User: The target is a TrmB N-terminal domain-containing transcription regulator, and the binder is an antibody Fv.

Target: MKDYCAVWTRTLKTLYNLTDNDAKVFNTLCNECEATVESIAELLHKDRSVVQKSIKKLMDHGLVVRDSIVCEKGRYYVYRLPSQTKLRKQVLSRLRTFNQEVKNVLDILNRNT

Starting binder: VH: QVQLQESGAEVMKPGASVKISCKATGYTFRFYDIEWMKQRPGGGLEYIGEIDPYDGDTYYNEKFKGKATFTADTSSNTAYMQLSSLTSEDSAVYYCARDDGSLGYWGQGTTLTVSS VL: DIELTQSPATLSVTPGDSVSLSCRASQSVLFFLHWYQQKSHEPPRLLIKYTSILESGIPSRFSGSGSGTDFTLSINSVETEDFGMYFCGQLLDLPYTFGGGTKLEIK

The two are predicted to dock like this:
């Protein structure tokens, strides 16, 4: 059952102002547990470069993590979500930052009388 | 059903070490951190720390650094807490809980008695 | 560490009374405050999550309110099974912390 993936995807899209492509990549990783860039691109019918760009953005927000797999002919990367606990902690951190940003704007507005 | 089953009660001598287990069933183990709490008789709850069972990442409350050590085994869906250098101050009930944001699921508790 | 102070320490009531239990945080926990019931020789049981959301299976006579630093658990018409210990807990910042508890006992 993957209903919570849809809820997470919608919440994070709003909170982090993600694009539709970013959200689809996140939802794919939520449903697939882990994946390579190639497999995500195949599932979404998108170019590899578009998927890589979304992955980088998601990683910069702490919403996706990368594991390095070493094999005989080199190295490749597998992507996954953090634990539900870590995702919750990321959302809490984002909410606190956003709340402070709103407070700062309201303080500025109150001073301009 | 989500269930956390802790190991049985322990009676230990001062200076010993003990390992308490917390076996998880009914959910995907790697999705949630396991939290550990201490409760002395008639007392409140103290937070010990947590472990991410997927990557082994841990957090320890400063009060318990050097006392508690967490591990997890994803093949058996079991988290462990080891308490070292036991003193009478370690006599308490120890709980594990799943960190779903609200601690909705707790183990039944493990009673530890440290006496000479 | 965020300190949670519960009051009163003990509350003696007759079944049918309505009561309120207080939890005060030393700094804001926003709405990330949860309430637990604990009976003798049992683990804590989650009652209210995120200040005011009733956990599944908990009777509707329980409710929660507050925000920031001041929180209240209300029990409308206490029943005999409600006697026991009540704890608040904040799960916003590590280390997680709990209040000292309020004992709800029969008068």
């Amino acid at each position: 059952m993957k209903d919570y993936c849809a809820v997470w995807t919608r919440t994070l899209k709003t909170l982090y102002n993600l694009t539709d492509n970013d959200a689809k990549v996140f939802n794919t990783l939520c449903n697939e547990c882990e994946a390579t860039v190639e497999s995500i691109a195949e599932l979404l019918h998108k170019d590899r470069s578009v998927v890589q760009k979304s992955i980088k953005k998601l990683m910069d927000h702490g919403l996706v993590v990368r594991d390095s797999i070493v094999c005989e002919k080199g190295r490749y990367y597998v992507y996954r979500l953090p634990s539900q606990t870590k995702l919750r902690k990321q959302v809490l951190s984002r909410l606190r930052t956003f709340n402070q940003e709103v407070k700062n704007v309201l303080d500025i507005l109150n001073r301009n009388t | 059903q989500v269930q956390l089953q802790e190991s049985g009660a322990e009676v230990m001598k001062p200076g010993a070490s003990v390992k308490i287990s917390c076996k998880a069933t009914g959910y995907t183990f790697r999705f949630y951190d396991i939290e550990w709490m201490k409760q002395r008789p008639g007392g409140g709850l103290e937070y010990i720390g947590e472990i991410d069972p997927y990557d082994g990442d841990t957090y320890y409350n400063e009060k318990f650094k050097g006392k508690a050590t967490f591990t997890a085994d994803t093949s058996s869906n079991t988290a462990y807490m080891q308490l070292s250098s036991l003193t009478s101050e370690d006599s308490a009930v120890y709980y594990c809980a799943r960190d779903d944001g609200s601690l909705g699921y707790w183990g039944q508790g493990t009673t530890l008695t440290v006496s000479s | 560490d965020i300190e949670l102070t519960q009051s009163p320490a003990t509350l003696s009531v007759t079944p049918g009374d309505s009561v309120s239990l207080s939890c005060r945080a030393s700094q804001s926990v926003l709405f990330f405050l949860h309430w637990y019931q604990q009976k003798s020789h049992e683990p804590p049981r989650l009652l209210i999550k995120y200040t005011s959301i009733l956990e599944s299976g908990i009777p509707s006579r329980f409710s929660g309110s507050g925000s920031g630093t001041d929180f209240t658990l209300s029990i409308n018409s206490v029943e005999t099974e409600d006697f026991g210990m009540y704890f608040c807990g904040q799960l916003l910042d590590l280390p997680y912390t709990f209040g000292g508890g309020t004992k709800l006992e029969i008068k």

What does the site look like?

Expert: The target's helices contribute aromatic and aliphatic residues such as Tyr4, Trp8, Leu92 and Leu95, alongside Gln84, Thr85 and the basic Lys86, Arg88, Lys89 and Arg96. Asp67 and Arg80 lie on strands, and Asp3, Cys33 and Glu34 in loops.

All structures and binding changes here are computed, with nothing measured in a lab. Numbering runs sequentially along each chain, without an antibody numbering scheme. Each trial is compared with the reference, the best design so far. Initially that is the starting binder, which the predictions cannot place reliably on the target.

User: The first trial is heavy G101L + light Y96E, in the two CDR3 loops, where neither old residue has known contacts. Does it improve binding?

Expert: No, the prediction is a regression. Adding bulk to one loop and an acid to the other leaves the pose uncertain, so contacts offer no explanation.

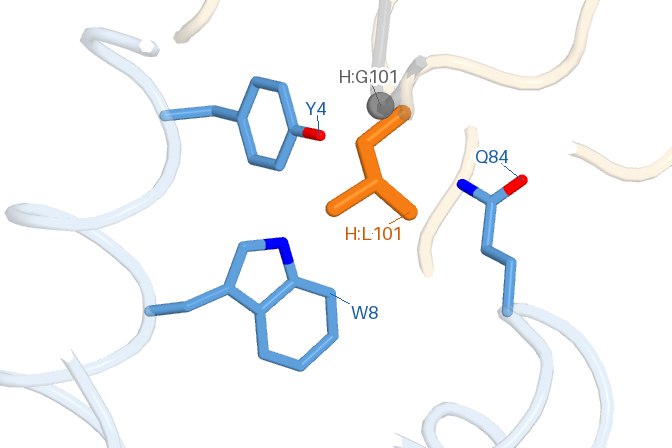
Heavy G101L with target Tyr4, Trp8 and Gln84, the old binder overlaid on the new pose (old side chain gray, new orange, target blue). Throughout, dashed lines are the polar contacts of just the one model drawn; the text counts only contacts that most of the models share.

User: Describe the affinity change from heavy D99S + light L30T, in CDR-H3 and CDR-L1.

Expert: Neither old residue has an assignable partner, and predicted affinity falls. An acid and a hydrophobe give way to small hydroxyl side chains, with no settled pose.

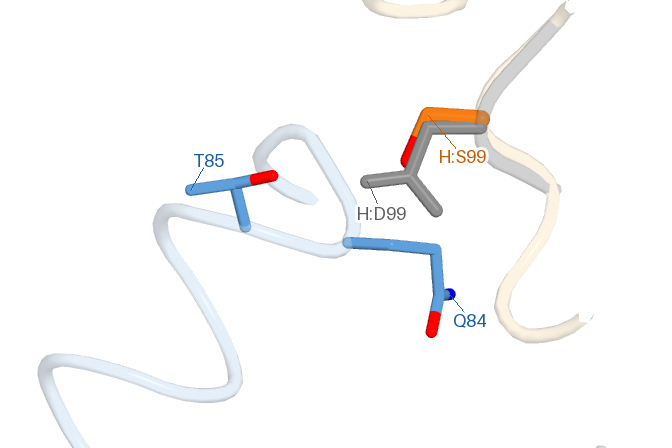
Heavy D99S with target Gln84 and Thr85, the old binder overlaid on the new pose.

User: I'm deciding whether to order heavy D33I + heavy E50D, which alters unplaced acids in CDR-H1 and CDR-H2. Better or worse?

Expert: Worse; predicted binding drops. One acid is removed and the other shortened, but their effects cannot be separated.

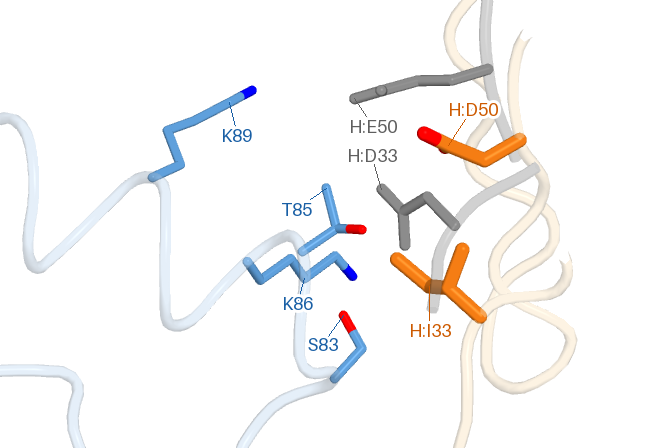
Heavy D33I + heavy E50D with target Ser83, Thr85, Lys86 and Lys89.

User: If we introduce heavy D57Y + heavy G101H, at CDR-H2 and CDR-H3 positions without known contacts, should we expect improvement?

Expert: No, expect a decline. Rings offer more packing surface, yet no dependable interface emerges.

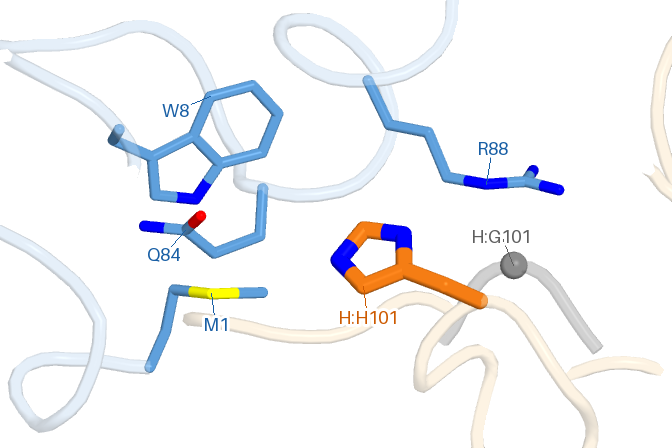
Heavy G101H with target Trp8, Gln84 and Arg88.

User: Compared with the reference, does heavy Y54W + light D93E bind better? The old CDR-H2 and CDR-L3 residues have no established partners.

Expert: No, computed binding declines. Both edits enlarge a side chain while keeping its character, and the docking stays unresolved.

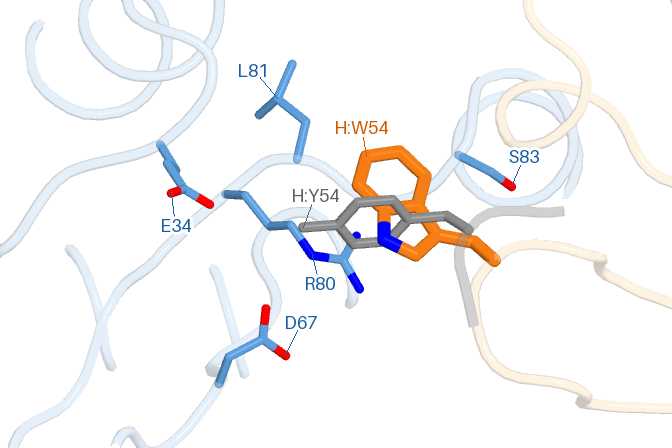
Heavy Y54W with target Glu34, Asp67 and Arg80.

User: Would light Y50E, replacing an unplaced CDR-L2 tyrosine, count as affinity-maturing?

Expert: No, it erodes predicted affinity. The edit stands alone, so the ring appears preferable to an acid here, though no reliable pose shows why.

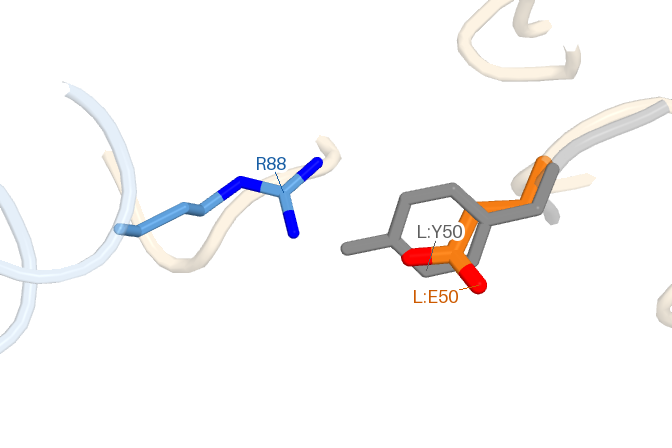
Light Y50E with target Arg88.

User: Is heavy D99G + heavy G101R an improvement? Both CDR-H3 positions lack defined contacts.

Expert: No, it is a predicted step back, again without a clear pose. Making the loop more positive may suit this basic site poorly, but that is only an inference.

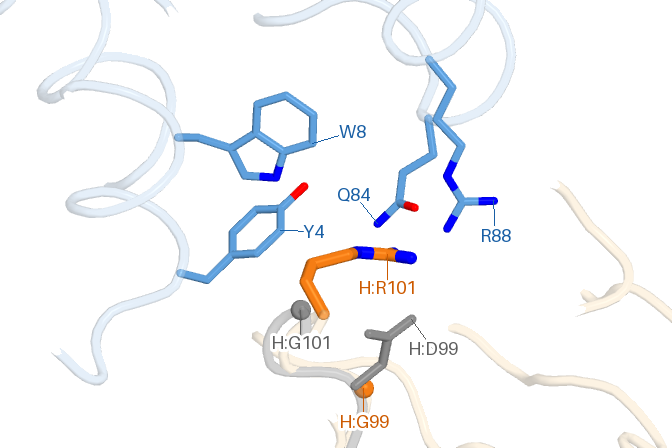
Heavy D99G + heavy G101R with target Tyr4, Trp8, Gln84 and Arg88, the old binder overlaid on the new pose.

User: What happens to affinity with heavy D55F + heavy D99V, at unplaced acids in CDR-H2 and CDR-H3?

Expert: Predicted affinity goes down. Hydrophobes replace negative charges, and the modelled complex is too uncertain to implicate either edit.

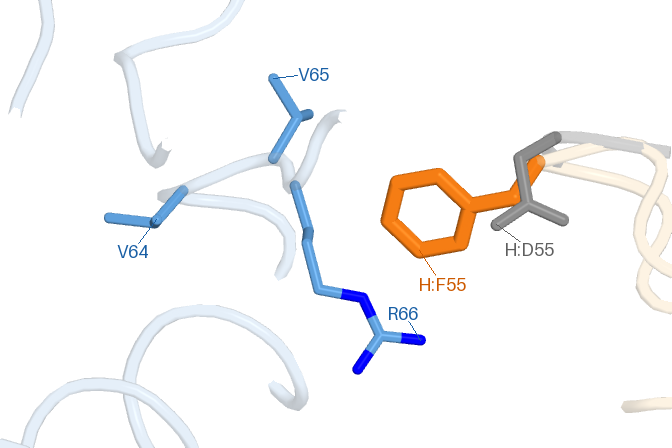
Heavy D55F with target Val64, Val65 and Arg66, the old binder overlaid on the new pose.

User: Before I order heavy D99W + light L94K, is it better or worse? Neither CDR3 residue has a known partner.

Expert: Worse, by prediction. The binder again becomes more positive, and again has no trustworthy placement.

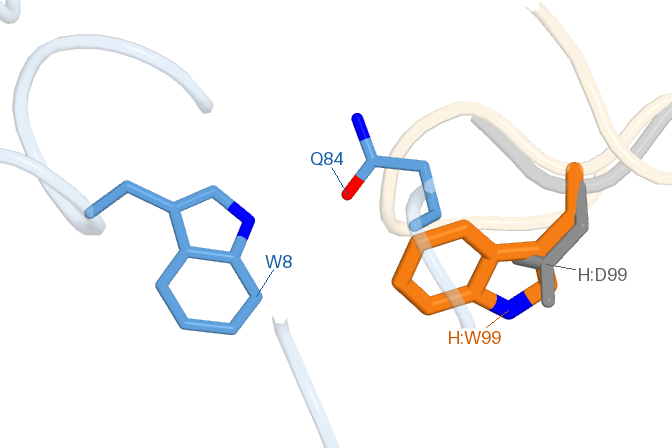
Heavy D99W with target Trp8 and Gln84, the old binder overlaid on the new pose.

User: Should we expect gains from heavy D99T + light L91F, also at CDR3 positions without assigned contacts?

Expert: No, a decline is expected, and the pose remains unsettled. Every replacement of heavy Asp99 so far fares worse, which suggests the acid is useful, although each comes with a second edit.

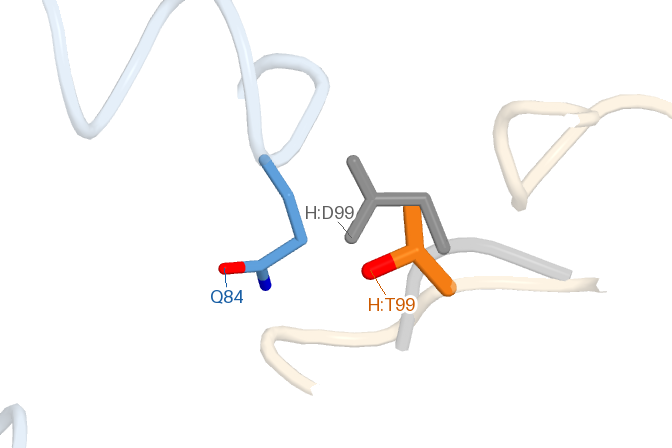
Heavy D99T with target Gln84, the old binder overlaid on the new pose.

User: Against the reference, does light Y50H + light Y96R improve binding? These CDR-L2 and CDR-L3 tyrosines have no defined contacts.

Expert: No, modelled binding weakens. No firm pose explains it, and the starting binder remains the reference.

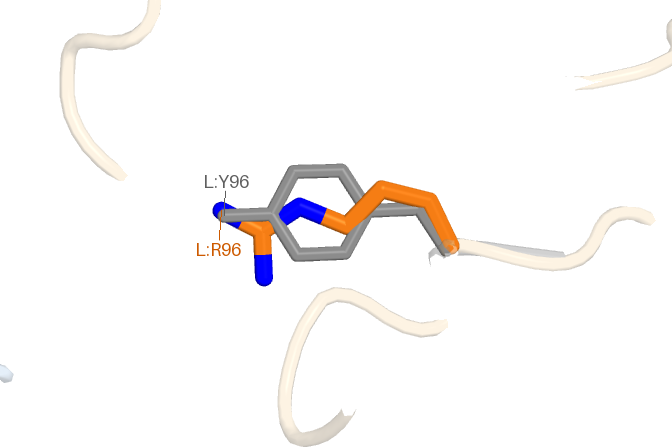
Light Y96R, the old binder overlaid on the new pose, with no target residue close enough to draw.

User: Does light Y96M, at that same unplaced CDR-L3 tyrosine, mature affinity?

Expert: Yes, predicted affinity rises greatly, and this becomes the reference. The binder now takes a well-defined pose, with light Met96 just grazing target Arg88. So faint a contact cannot explain the gain. A flexible, neutral side chain may let the loops settle in a way that tyrosine does not, nor the charged replacements in their paired trials.

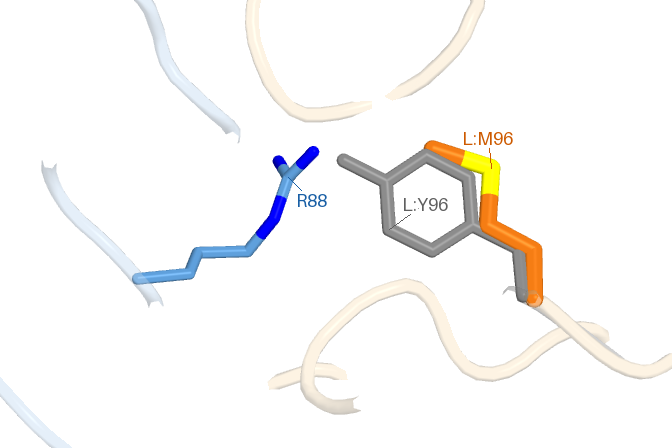
Light Y96M with target Arg88, the old binder overlaid on the new pose.

User: Light Phe32, in CDR-L1, rests against target Trp8 and Arg88. Is light F32L an improvement?

Expert: No, it is a large predicted regression, and the defined pose disappears. Leucine is hydrophobic too, so the position is probably sensitive to shape. The reference keeps light Phe32.

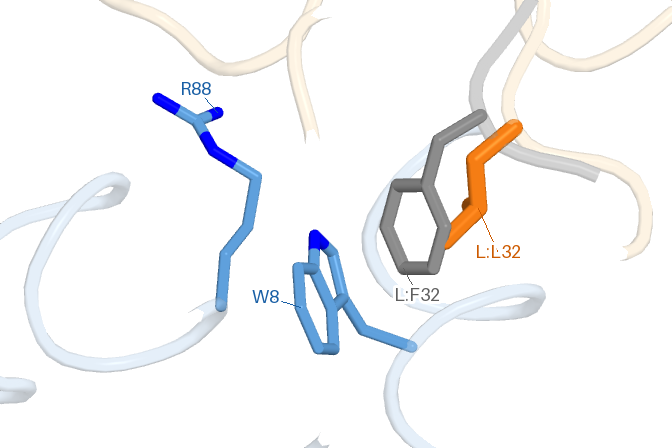
Light F32L with target Trp8 and Arg88, the variant overlaid on the reference's pose.

User: Describe the effect of heavy E50T + light F32I. Heavy Glu50, in CDR-H2, touches and hydrogen-bonds to target Thr85, while light Phe32 lies against target Trp8 and Arg88.

Expert: Predicted affinity rises, and both edits join the reference. Light Ile32 keeps the phenylalanine's partners, so a ring is not essential there. Heavy Thr50 still touches target Thr85 but drops the hydrogen bond. Instead, heavy Glu35 bonds to that threonine and heavy Asp33 to its backbone, while heavy Asp57 meets target Lys86. Heavy Tyr32 loses its bond to target Lys2, and heavy Asp99 its contact with target Gln84.

The smaller residue at heavy 50 may give neighbouring acids better access, and isoleucine's branching may fit where leucine's does not. Neither edit is tested alone, so neither can take the credit.

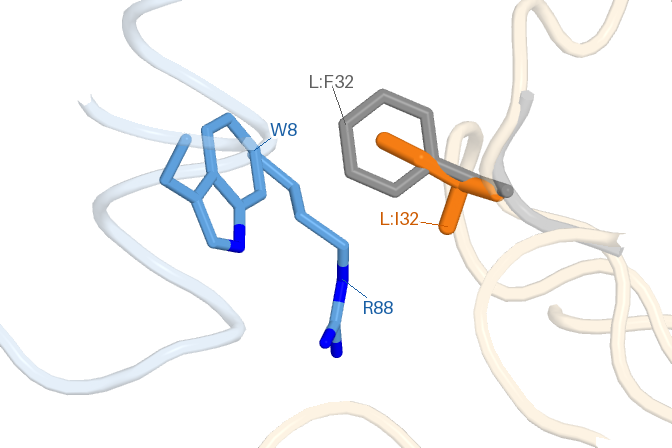
Light F32I with target Trp8 and Arg88.

User: I'm considering heavy F31R + heavy Y54W. Heavy Phe31, in CDR-H1, leans on target Cys33 and Glu34, and heavy Tyr54 packs against and hydrogen-bonds to target Asp67 and Arg80. Better or worse?

Expert: Neither; predicted binding is about the same, so the reference stands. Heavy Arg31 bonds to the backbone of target Cys33 and touches target Arg80, bringing like charges together. Heavy Trp54 keeps the packing but not the hydrogen bonds. The salt bridge from heavy Arg30 to target Glu34 also goes, as do the heavy Asp57 contact with target Lys86 and the light Tyr50 bond to target Gln84. Gains and losses may cancel.

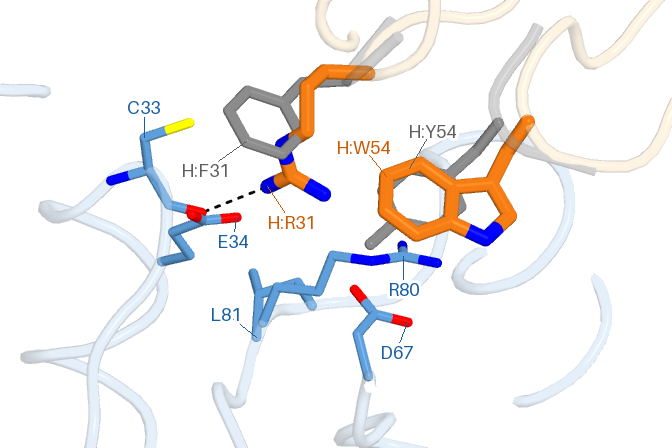
Heavy F31R + heavy Y54W with target Cys33, Glu34, Asp67 and Arg80.

User: Light Asp93 sits against target Leu92. If we introduce light D93N, should the binder improve?

Expert: No, expect no meaningful change. Light Asn93 only brushes target Leu92 and Arg96, suggesting that the charge contributes little in this design. The aspartate stays.

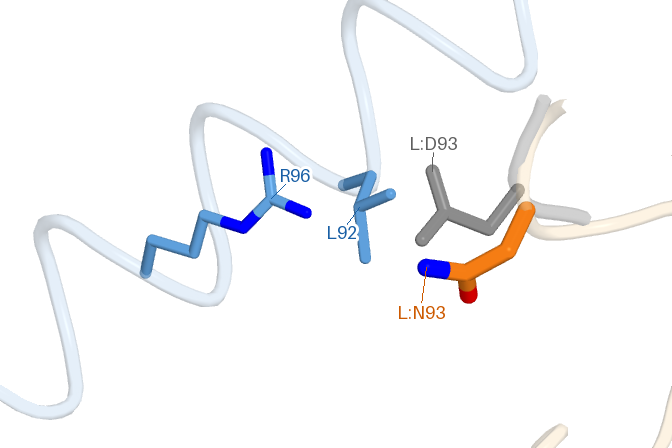
Light D93N with target Leu92 and Arg96.

User: Heavy Asp100, in CDR-H3, skims target Tyr4 and Gln84. Light Leu91 presses on target Arg88 and bonds to it through its own backbone. Does heavy D100Y + light L91D beat the reference?

Expert: No, predicted binding declines sharply and the pose becomes uncertain, so neither edit is kept. An acid beside arginine looks attractive, but the leucine's packing may matter more. Alternatively, the tyrosine may crowd the interface.

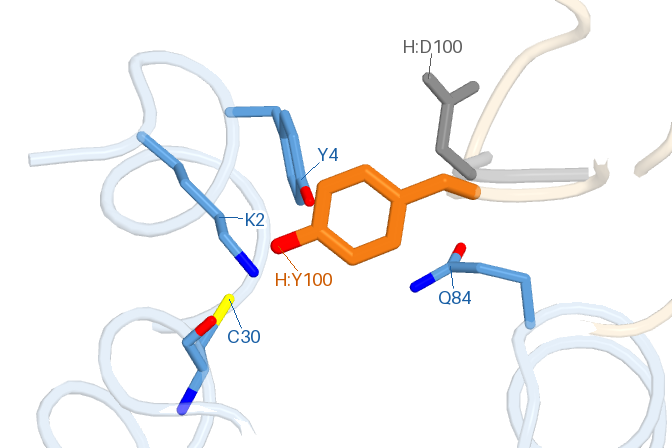
Heavy D100Y with target Lys2, Tyr4 and Gln84, the variant overlaid on the reference's pose.

User: Is heavy Y54R + light T51I affinity-maturing? Heavy Tyr54 still packs and hydrogen-bonds with target Asp67 and Arg80, while light Thr51, in CDR-L2, has no consistent contact.

Expert: Yes, it raises predicted affinity, and both edits carry forward. Heavy Arg54 forms a salt bridge with target Asp67 and lies against target Arg80 despite their like charges. Light Ile51 has no stable contact either, and light Tyr50 loses its bond to target Gln84. The salt bridge, which neither tyrosine nor tryptophan can make, is a plausible reason, but an indirect effect of light Ile51 cannot be excluded.

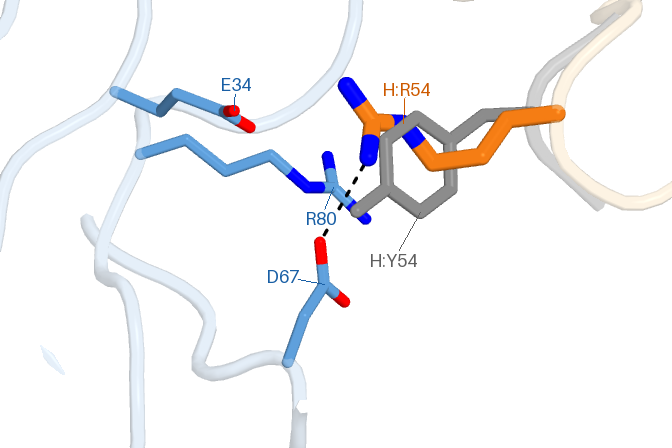
Heavy Y54R with target Glu34, Asp67 and Arg80.

User: Which design is best overall?

Expert: The one carrying heavy E50T + heavy Y54R + light F32I + light T51I + light Y96M. It has a confidently modelled interface and is predicted to bind far better than the start.

Final binder: VH: QVQLQESGAEVMKPGASVKISCKATGYTFRFYDIEWMKQRPGGGLEYIGTIDPRDGDTYYNEKFKGKATFTADTSSNTAYMQLSSLTSEDSAVYYCARDDGSLGYWGQGTTLTVSS VL: DIELTQSPATLSVTPGDSVSLSCRASQSVLFILHWYQQKSHEPPRLLIKYISILESGIPSRFSGSGSGTDFTLSINSVETEDFGMYFCGQLLDLPMTFGGGTKLEIK

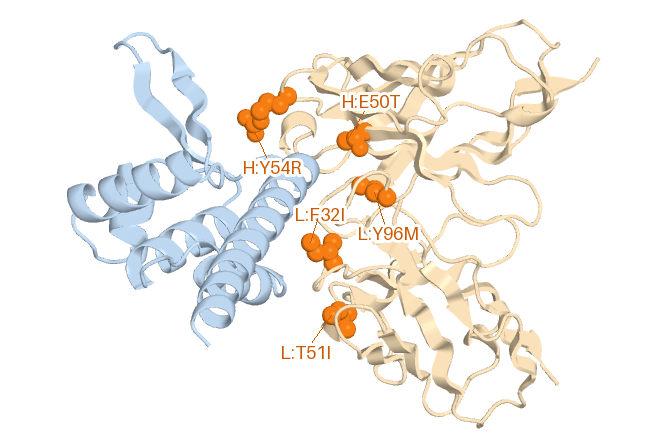
The whole final complex, with the target pale blue, the binder pale orange and side chains that differ from the start as orange spheres.

User: What does this target want from a binder?

Expert: The predictions favor a largely hydrophobic light chain surface. Light Phe31, Ile32, Tyr50 and Ile53 cover the target's patch of Tyr4, Val7 and Trp8. Light Leu30, Leu91, Leu92 and Leu94 meet target Leu95, Arg88, Leu92 and Lys89, respectively. Flexible, neutral methionine at light 96 gives the clearest single-edit gain.

On the heavy chain they favor matched charges and hydrogen bonds. Heavy Asp52, Asp55 and Asp57 pair with target Lys86, and heavy Asp99 with target Arg88. Heavy Asp33 and Glu35 bond to target Thr85, beside the small heavy Thr50. Heavy Arg30 and Arg54 answer target Glu34 and Asp67. Light Lys49 and Asp93 add salt bridges to target Asp3 and Arg96, though the light 93 charge seems dispensable where tested. Many of these roles rest on modelled contacts alone.

The predictions disfavor leucine at light 32 and glutamate at light 50. Less certainly, since the evidence comes from paired edits, they argue against removing the heavy chain's acids that face basic target residues, enlarging heavy 100 or 101, and putting a charge at light 91 or 96.